Side-chain replacements in a nanobody designed against Rotavirus X non-structural protein 1

An aspartate in a loop of the target formed the centre of the binding site, offering the nanobody both its backbone and its negative charge. The target was the DRBM domain of non-structural protein 1 from Rotavirus X. All structures and binding effects described here were computed rather than measured, and may be mistaken.

Target sequence: NYIQLLNEHSQRYGFVQPTYEIIAVVSDGHHSYQCTCYYKDMKTQSTGPSKKNAKHQAAEQMFRHQCF

Starting nanobody sequence: EVQLVESGGGLVQPGGSLRLSCAASGFTFSLSLLSWVRQAPGKGLEWIGRIWNDGDTNYNPSLKSLVTISRDNSKNTLYLQMNSLRAEDTATYYCARTFVGPGPSPGGLSFYMVYWGQGTTVTVSS

A model of the two together, with the target as the first chain:
Amino acid sequence: NYIQLLNEHSQRYGFVQPTYEIIAVVSDGHHSYQCTCYYKDMKTQSTGPSKKNAKHQAAEQMFRHQCF
Amino acid sequence: EVQLVESGGGLVQPGGSLRLSCAASGFTFSLSLLSWVRQAPGKGLEWIGRIWNDGDTNYNPSLKSLVTISRDNSKNTLYLQMNSLRAEDTATYYCARTFVGPGPSPGGLSFYMVYWGQGTTVTVSS
């Protein structure tokens, strides 16, 4: 669970926890969700078919940049 | 080991233009959030704007028409383009590596300038 892993990273190293912004995206019959993850000095952004999916993907991208 | 070094300051006439540079090292520049801030003599710090890892920018509304922030990730360099300069733009200009957290309002953000350069001085005078 990348969301949990980012929270654990923030606690271990004393950073402010990640912040997530989710918006609905509707374009010509397509419904999706865009999530932006803000953490430390960057943001990541992903789109998915549900809020949960989009959030998890944005968290995964952030984890791979920050904790790998 | 994080280093930010501003350059390009100097004397410029009113109405002129100037591009400042900020050379960065000691962190992954292409993934970073960076800001420009200035301090006029005897005044407090004034935030100019920020640029995100994806190139998105946010500007101080009072300065938006006068400045453009850009980045060149291949050169690890941040830029501040300033146009139509006036005497009130005389200041020391700093770049800073900026961190983000939750703001006081729900869904809002707060920003922390954690690592600072030493600054470069711009003087606008006839």

Residues were numbered sequentially along each chain, without an antibody numbering scheme. In the starting model that aspartate, target D41, made a backbone hydrogen bond with binder L33 in CDR1 and a salt bridge with binder R97 in CDR3. Binder F99 lay against target F15, K40 and D41, while binder V100 paired its backbone with that of target K40. In CDR2, binder W52, N53, D54 and D56 gathered around target K43. A script chose the replacements, and each step was compared with the incumbent, the best design up to that point.

Step 1 combined L31F in CDR1 with G107P in CDR3, and predicted affinity was higher. Binder F31 covered target M42 and H65 as the leucine had, with a ring that may suit a sulfur-containing chain and an imidazole better. Position 107 had no lasting contact in either form, but binder P106 now reached target Y38 and binder L109 reached target T19, perhaps because proline stiffened the loop. Neither replacement was tested alone, and both were carried forward.

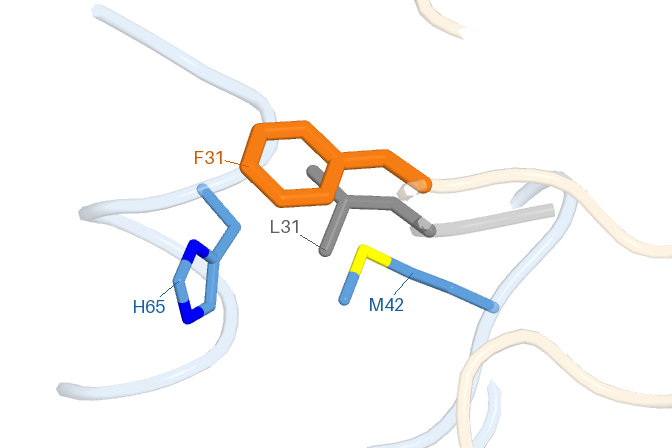
L31F beside target M42 and H65, with the old side chain in gray, the new one in orange and target residues in blue. Only one of the repeated predictions is pictured each time, with dashes for its possible hydrogen bonds; the discussion ignores those that don't recur across predictions.

Step 2, T28I in CDR1, left predicted affinity essentially unchanged. Neither threonine nor isoleucine engaged the target steadily, so the added hydrophobicity apparently had nothing to act on. T28 was retained.

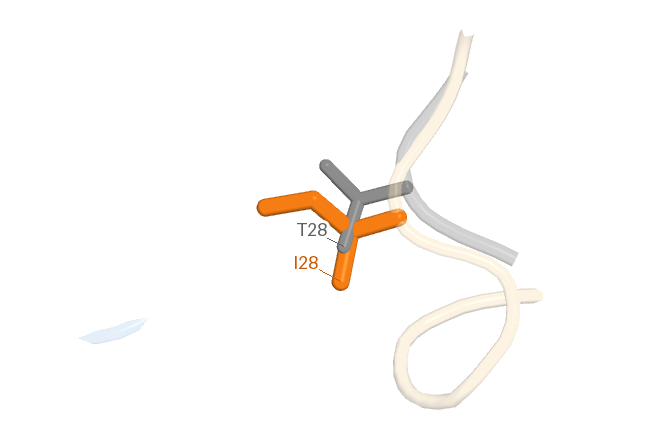
T28I, with no target residue near enough to be drawn.

In step 3, G103F and P104H in CDR3 gave about the same predicted affinity as the incumbent. Both original residues had only grazed target T19. The phenylalanine settled against it, whereas the histidine found no steady partner and binder P106 left target Y38. Gain and loss may have cancelled, and the pair was not kept.

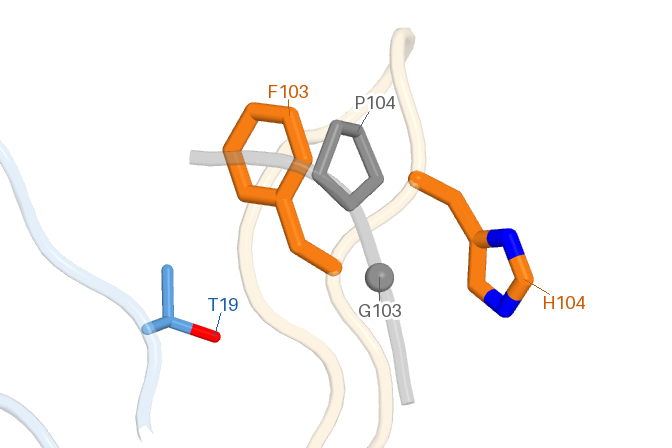
G103F and P104H, shown with target T19.

Step 4 paired F31K in CDR1 with N53V in CDR2, and predicted affinity was far lower. The variant could not be placed reliably on the target, so only the old contacts offered clues. Lysine put a charge where a ring had covered target M42 and H65. Binder N53 had touched target M42 and hydrogen-bonded to the backbone of target K43, a bond that a valine side chain cannot form. Either replacement could have been responsible, and both were discarded.

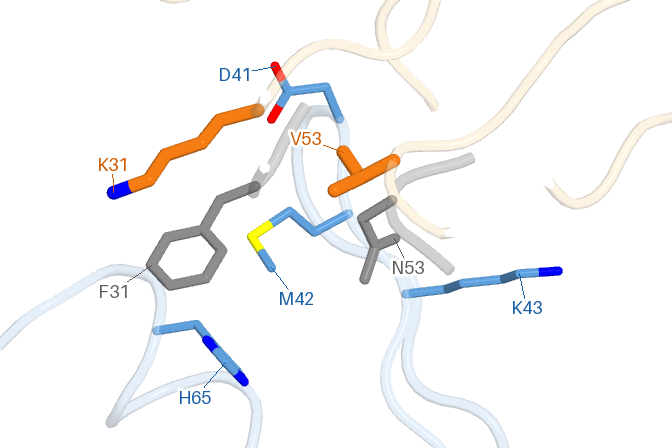
F31K and N53V, shown with target D41, M42, K43 and H65.

With S32R in CDR1 and G101R in CDR3, step 5 lowered predicted affinity. Binder S32 had scarcely reached target D41, whereas R32 lay against it, formed a salt bridge with it and hydrogen-bonded to target Q66. R101 made fuller contact with target V16 than the glycine had. Binder V100 also gained target Y39, and binder P107 met target E21 and Y38 as binder P106 lost the latter. These mostly richer contacts did not explain the decline, although confining long, charged side chains may have carried a cost. The incumbent stood.

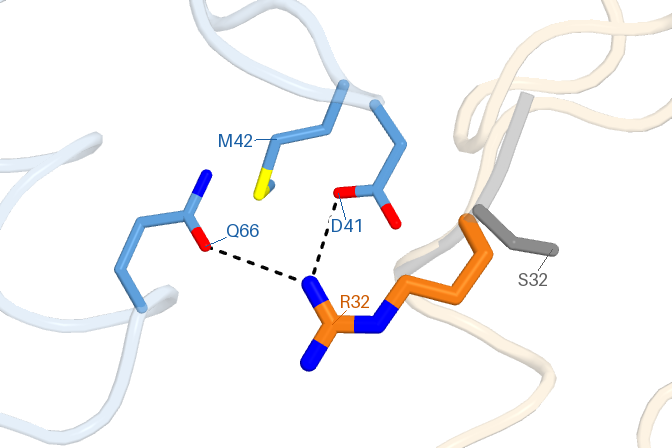
S32R, shown with target D41, M42 and Q66.

Step 6 introduced R97L and G101S in CDR3, and predicted affinity fell sharply. No dependable model of the complex emerged. Leucine could not reproduce the salt bridge from binder R97 to target D41, a plausible cause given that binder G101 had only brushed target V16. The serine might also have restricted the loop, however, and the effects were not separated. Neither replacement was adopted.

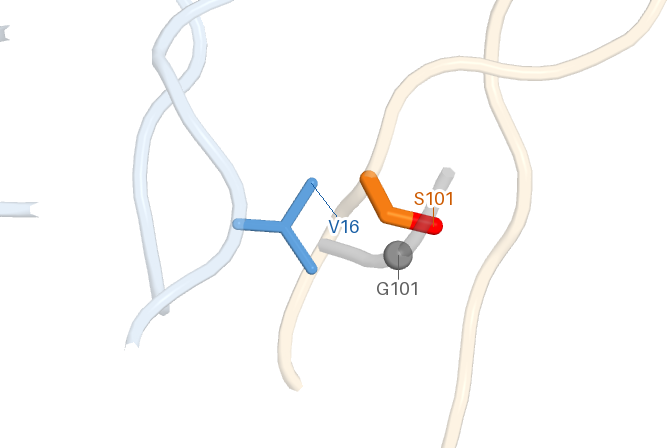
G101S, shown with target V16.

G108R in CDR3, tried in step 7, made no appreciable difference to predicted affinity. Like the glycine, the arginine had no persistent partner on the target, so its charge presumably went unused. Binder P106 slipped off target Y38 without evident penalty, and G108 stayed.

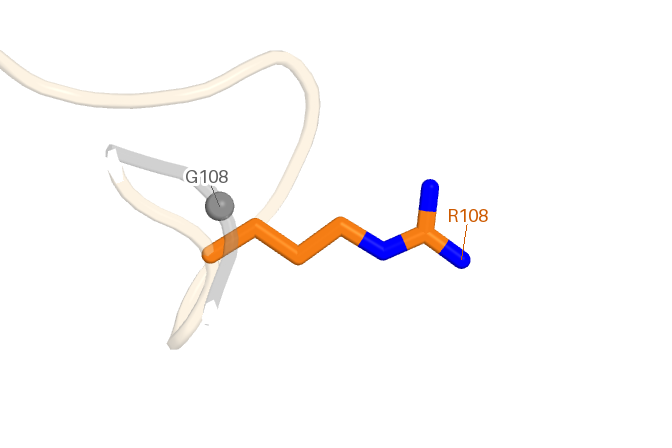
G108R, with no target residue within drawing range.

Step 8 made the CDR3 replacement P106G, and predicted affinity held level. The proline had rested on target E21 and Y38. Glycine gave up those contacts, and binder L109 also parted from target T19, which suggested that this edge of the interface contributed little. The incumbent kept its proline.

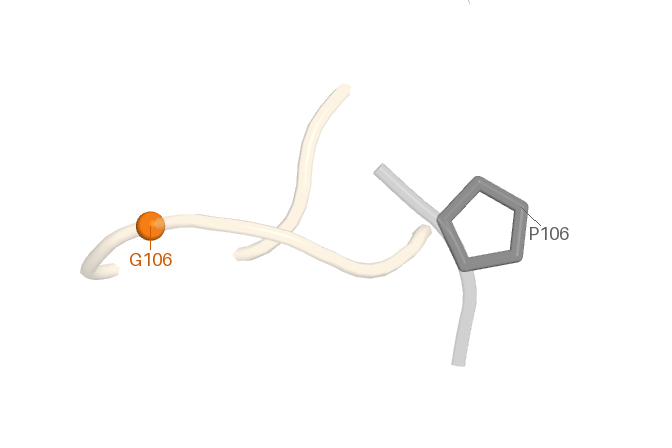
P106G, with the old binder laid onto the new pose and no target residue close enough to be drawn.

In step 9, F99Q and P106N in CDR3 produced a much lower predicted affinity. The binding geometry became too uncertain to assign new contacts. Binder F99 had lain against target F15, K40 and D41, and binder P106 against target E21 and Y38. Since position 106 had tolerated glycine, exchanging the ring at 99 for a polar amide seemed the likelier cause, though an effect of the asparagine could not be excluded. Both were dropped.

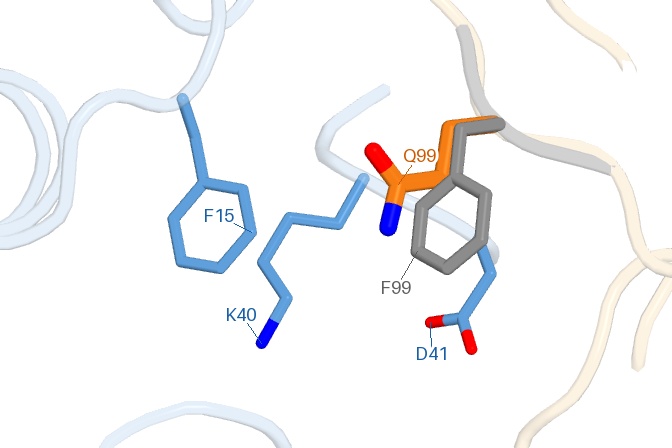
F99Q, shown with target F15, K40 and D41.

Step 10 tested G103F alone, and predicted affinity was lower. The glycine had been at the margin of target T19, but this time the ring found no stable contact, and binder V100 and P106 both lost target Y38. The same replacement had been neutral alongside P104H, so its effect probably depended on the neighbouring residue and the resulting shape of CDR3. G103 remained.

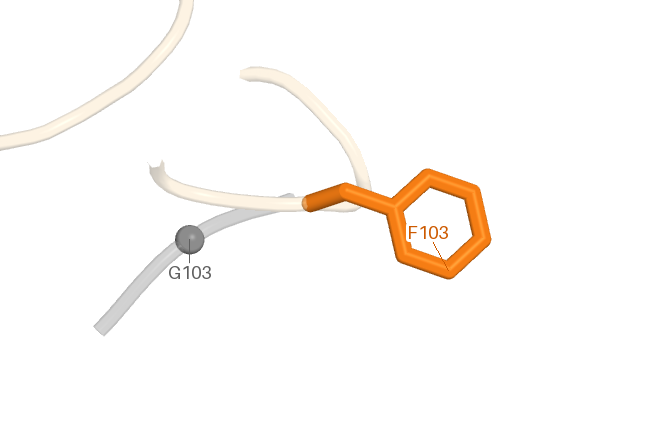
G103F, with the old binder superimposed on the new pose and no target residue near enough to be drawn.

D54N in CDR2 and R97K in CDR3 made up step 11, which reduced predicted affinity. The neutral N54 lost the salt bridge to target K43 and hardly touched it. K97 preserved the bridge to target D41, although lysine offers fewer hydrogen-bonding options than arginine. Binder F99 also lost target F15, and binder P106 lost target Y38. Weaker charge pairing at either replaced position could have accounted for the result, and the incumbent was unchanged.

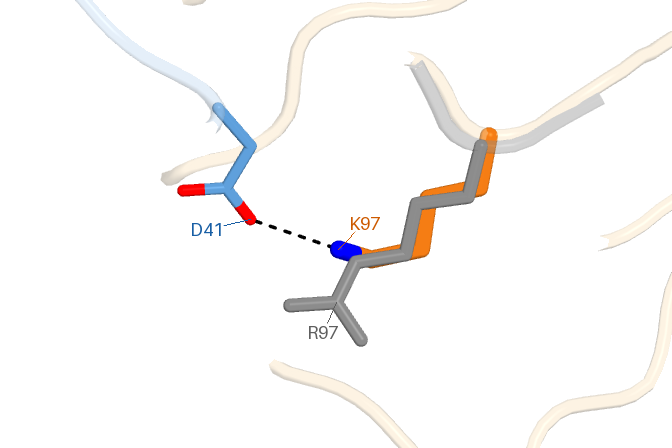
R97K, shown with target D41.

Step 12, L33S in CDR1, raised predicted affinity. The leucine had leaned on target D41 while their backbones shared a hydrogen bond. Serine kept that bond and added another to the backbone of D41. Neighbouring binder S32 also gained a hydrogen bond to D41, while binder W52 lost a contact with target M42. A small hydroxyl-bearing residue appeared to suit this polar loop better than a branched hydrocarbon, and L33S joined L31F and G107P in the incumbent.

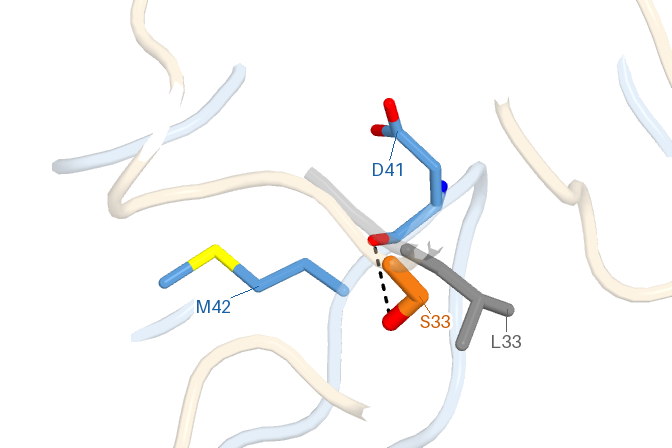
L33S, shown with target D41 and M42.

After S32H in CDR1 and S105R in CDR3 were introduced in step 13, predicted affinity was far lower. H32 retained a hydrogen bond to target D41 and pressed against D41 and M42, while R105 lost the serine's faint contact with target T19. Binder F31 and N53 came away from target M42 as binder W52 moved onto it, and binder D54 took over from D56 in packing against target K43. The histidine may have crowded its neighbours, which would agree with the decline seen with S32R, but neither bulky residue was tested alone. The pair was rejected.

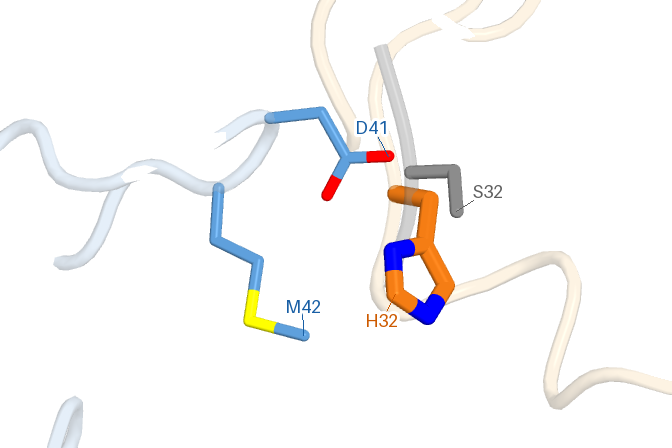
S32H, shown with target D41 and M42.

Step 14 brought S30R in CDR1 together with P104S in CDR3 and gave higher predicted affinity. Position 30 had no steady contact before or after, and S104 merely skimmed target T19, as the proline had. Binder P106 replaced L109 against target T19, and binder S32 lost its hydrogen bond to target D41. The contacts offered no clear explanation, though altered loop flexibility or longer-range electrostatics were possibilities. Both replacements were carried forward.

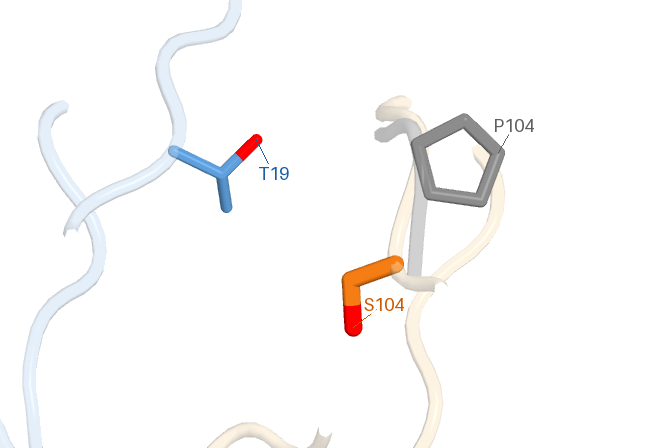
P104S, shown with target T19.

In step 15, F99W in CDR3 led to lower predicted affinity. In the incumbent, F99 contacted target K40 and D41. Tryptophan kept these and extended to target F15, and binder W52 regained target M42. The added contact thus did not account for the outcome, though the larger ring may have fitted less comfortably against the target loop. F99 was retained.

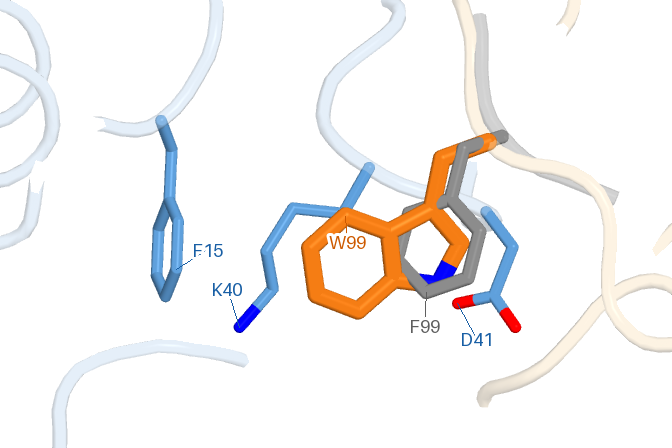
F99W, shown with target F15, K40 and D41.

Step 16, D56E in CDR2, left predicted affinity about where it was. Glutamate maintained the salt bridge to target K43 but not the aspartate's close packing, while binder N53 came to rest against that lysine. Side-chain length seemed to matter little here with the charge preserved, and D56 stayed.

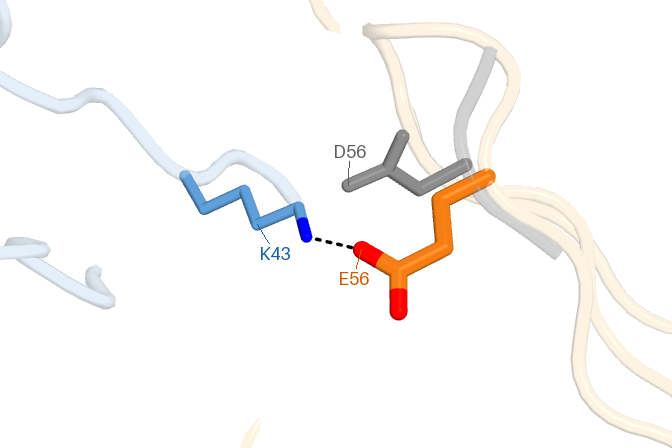
D56E, shown with target K43.

The best design overall was the incumbent from step 14, carrying S30R, L31F, L33S, P104S and G107P. Its predicted affinity was far higher than that of the starting nanobody, and its interface was modelled with confidence.

Final nanobody sequence: EVQLVESGGGLVQPGGSLRLSCAASGFTFRFSSLSWVRQAPGKGLEWIGRIWNDGDTNYNPSLKSLVTISRDNSKNTLYLQMNSLRAEDTATYYCARTFVGPGSSPPGLSFYMVYWGQGTTVTVSS

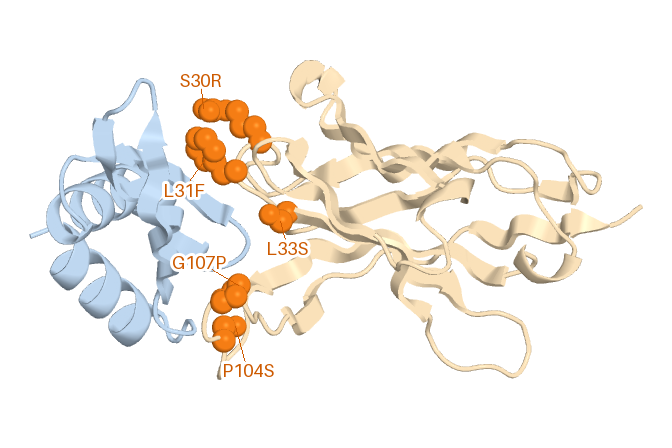
The whole final complex, with the target in pale blue, the binder in pale orange and side chains that differ from the start as orange spheres.

Taken together, the predictions favored a binder built around the target stretch from K40 to K43. At target D41 they favored a small hydrogen-bonding serine at binder position 33, the only improvement isolated by a single replacement, together with arginine at 97 and phenylalanine rather than tryptophan at 99. Binder V100 supplied backbone pairing with target K40. Target M42 and H65 were matched by a nonpolar residue at binder position 31, phenylalanine in the best design. Target K43 was matched by binder W52, the amide of N53 and acidic residues at 54 and 56, the latter accepting aspartate or glutamate.

The predictions disfavored variants that removed the charge at binder position 54 or 97, made 31 or 99 polar, stripped the amide from 53 or enlarged 32, although all of these came in paired replacements. The CDR3 stretch from 103 to 108 was often more permissive, but G103F alone was unfavorable. Extra contact from larger side chains was a poor guide to predicted affinity, and the models favored preserving the close polar fit around target D41 and K43.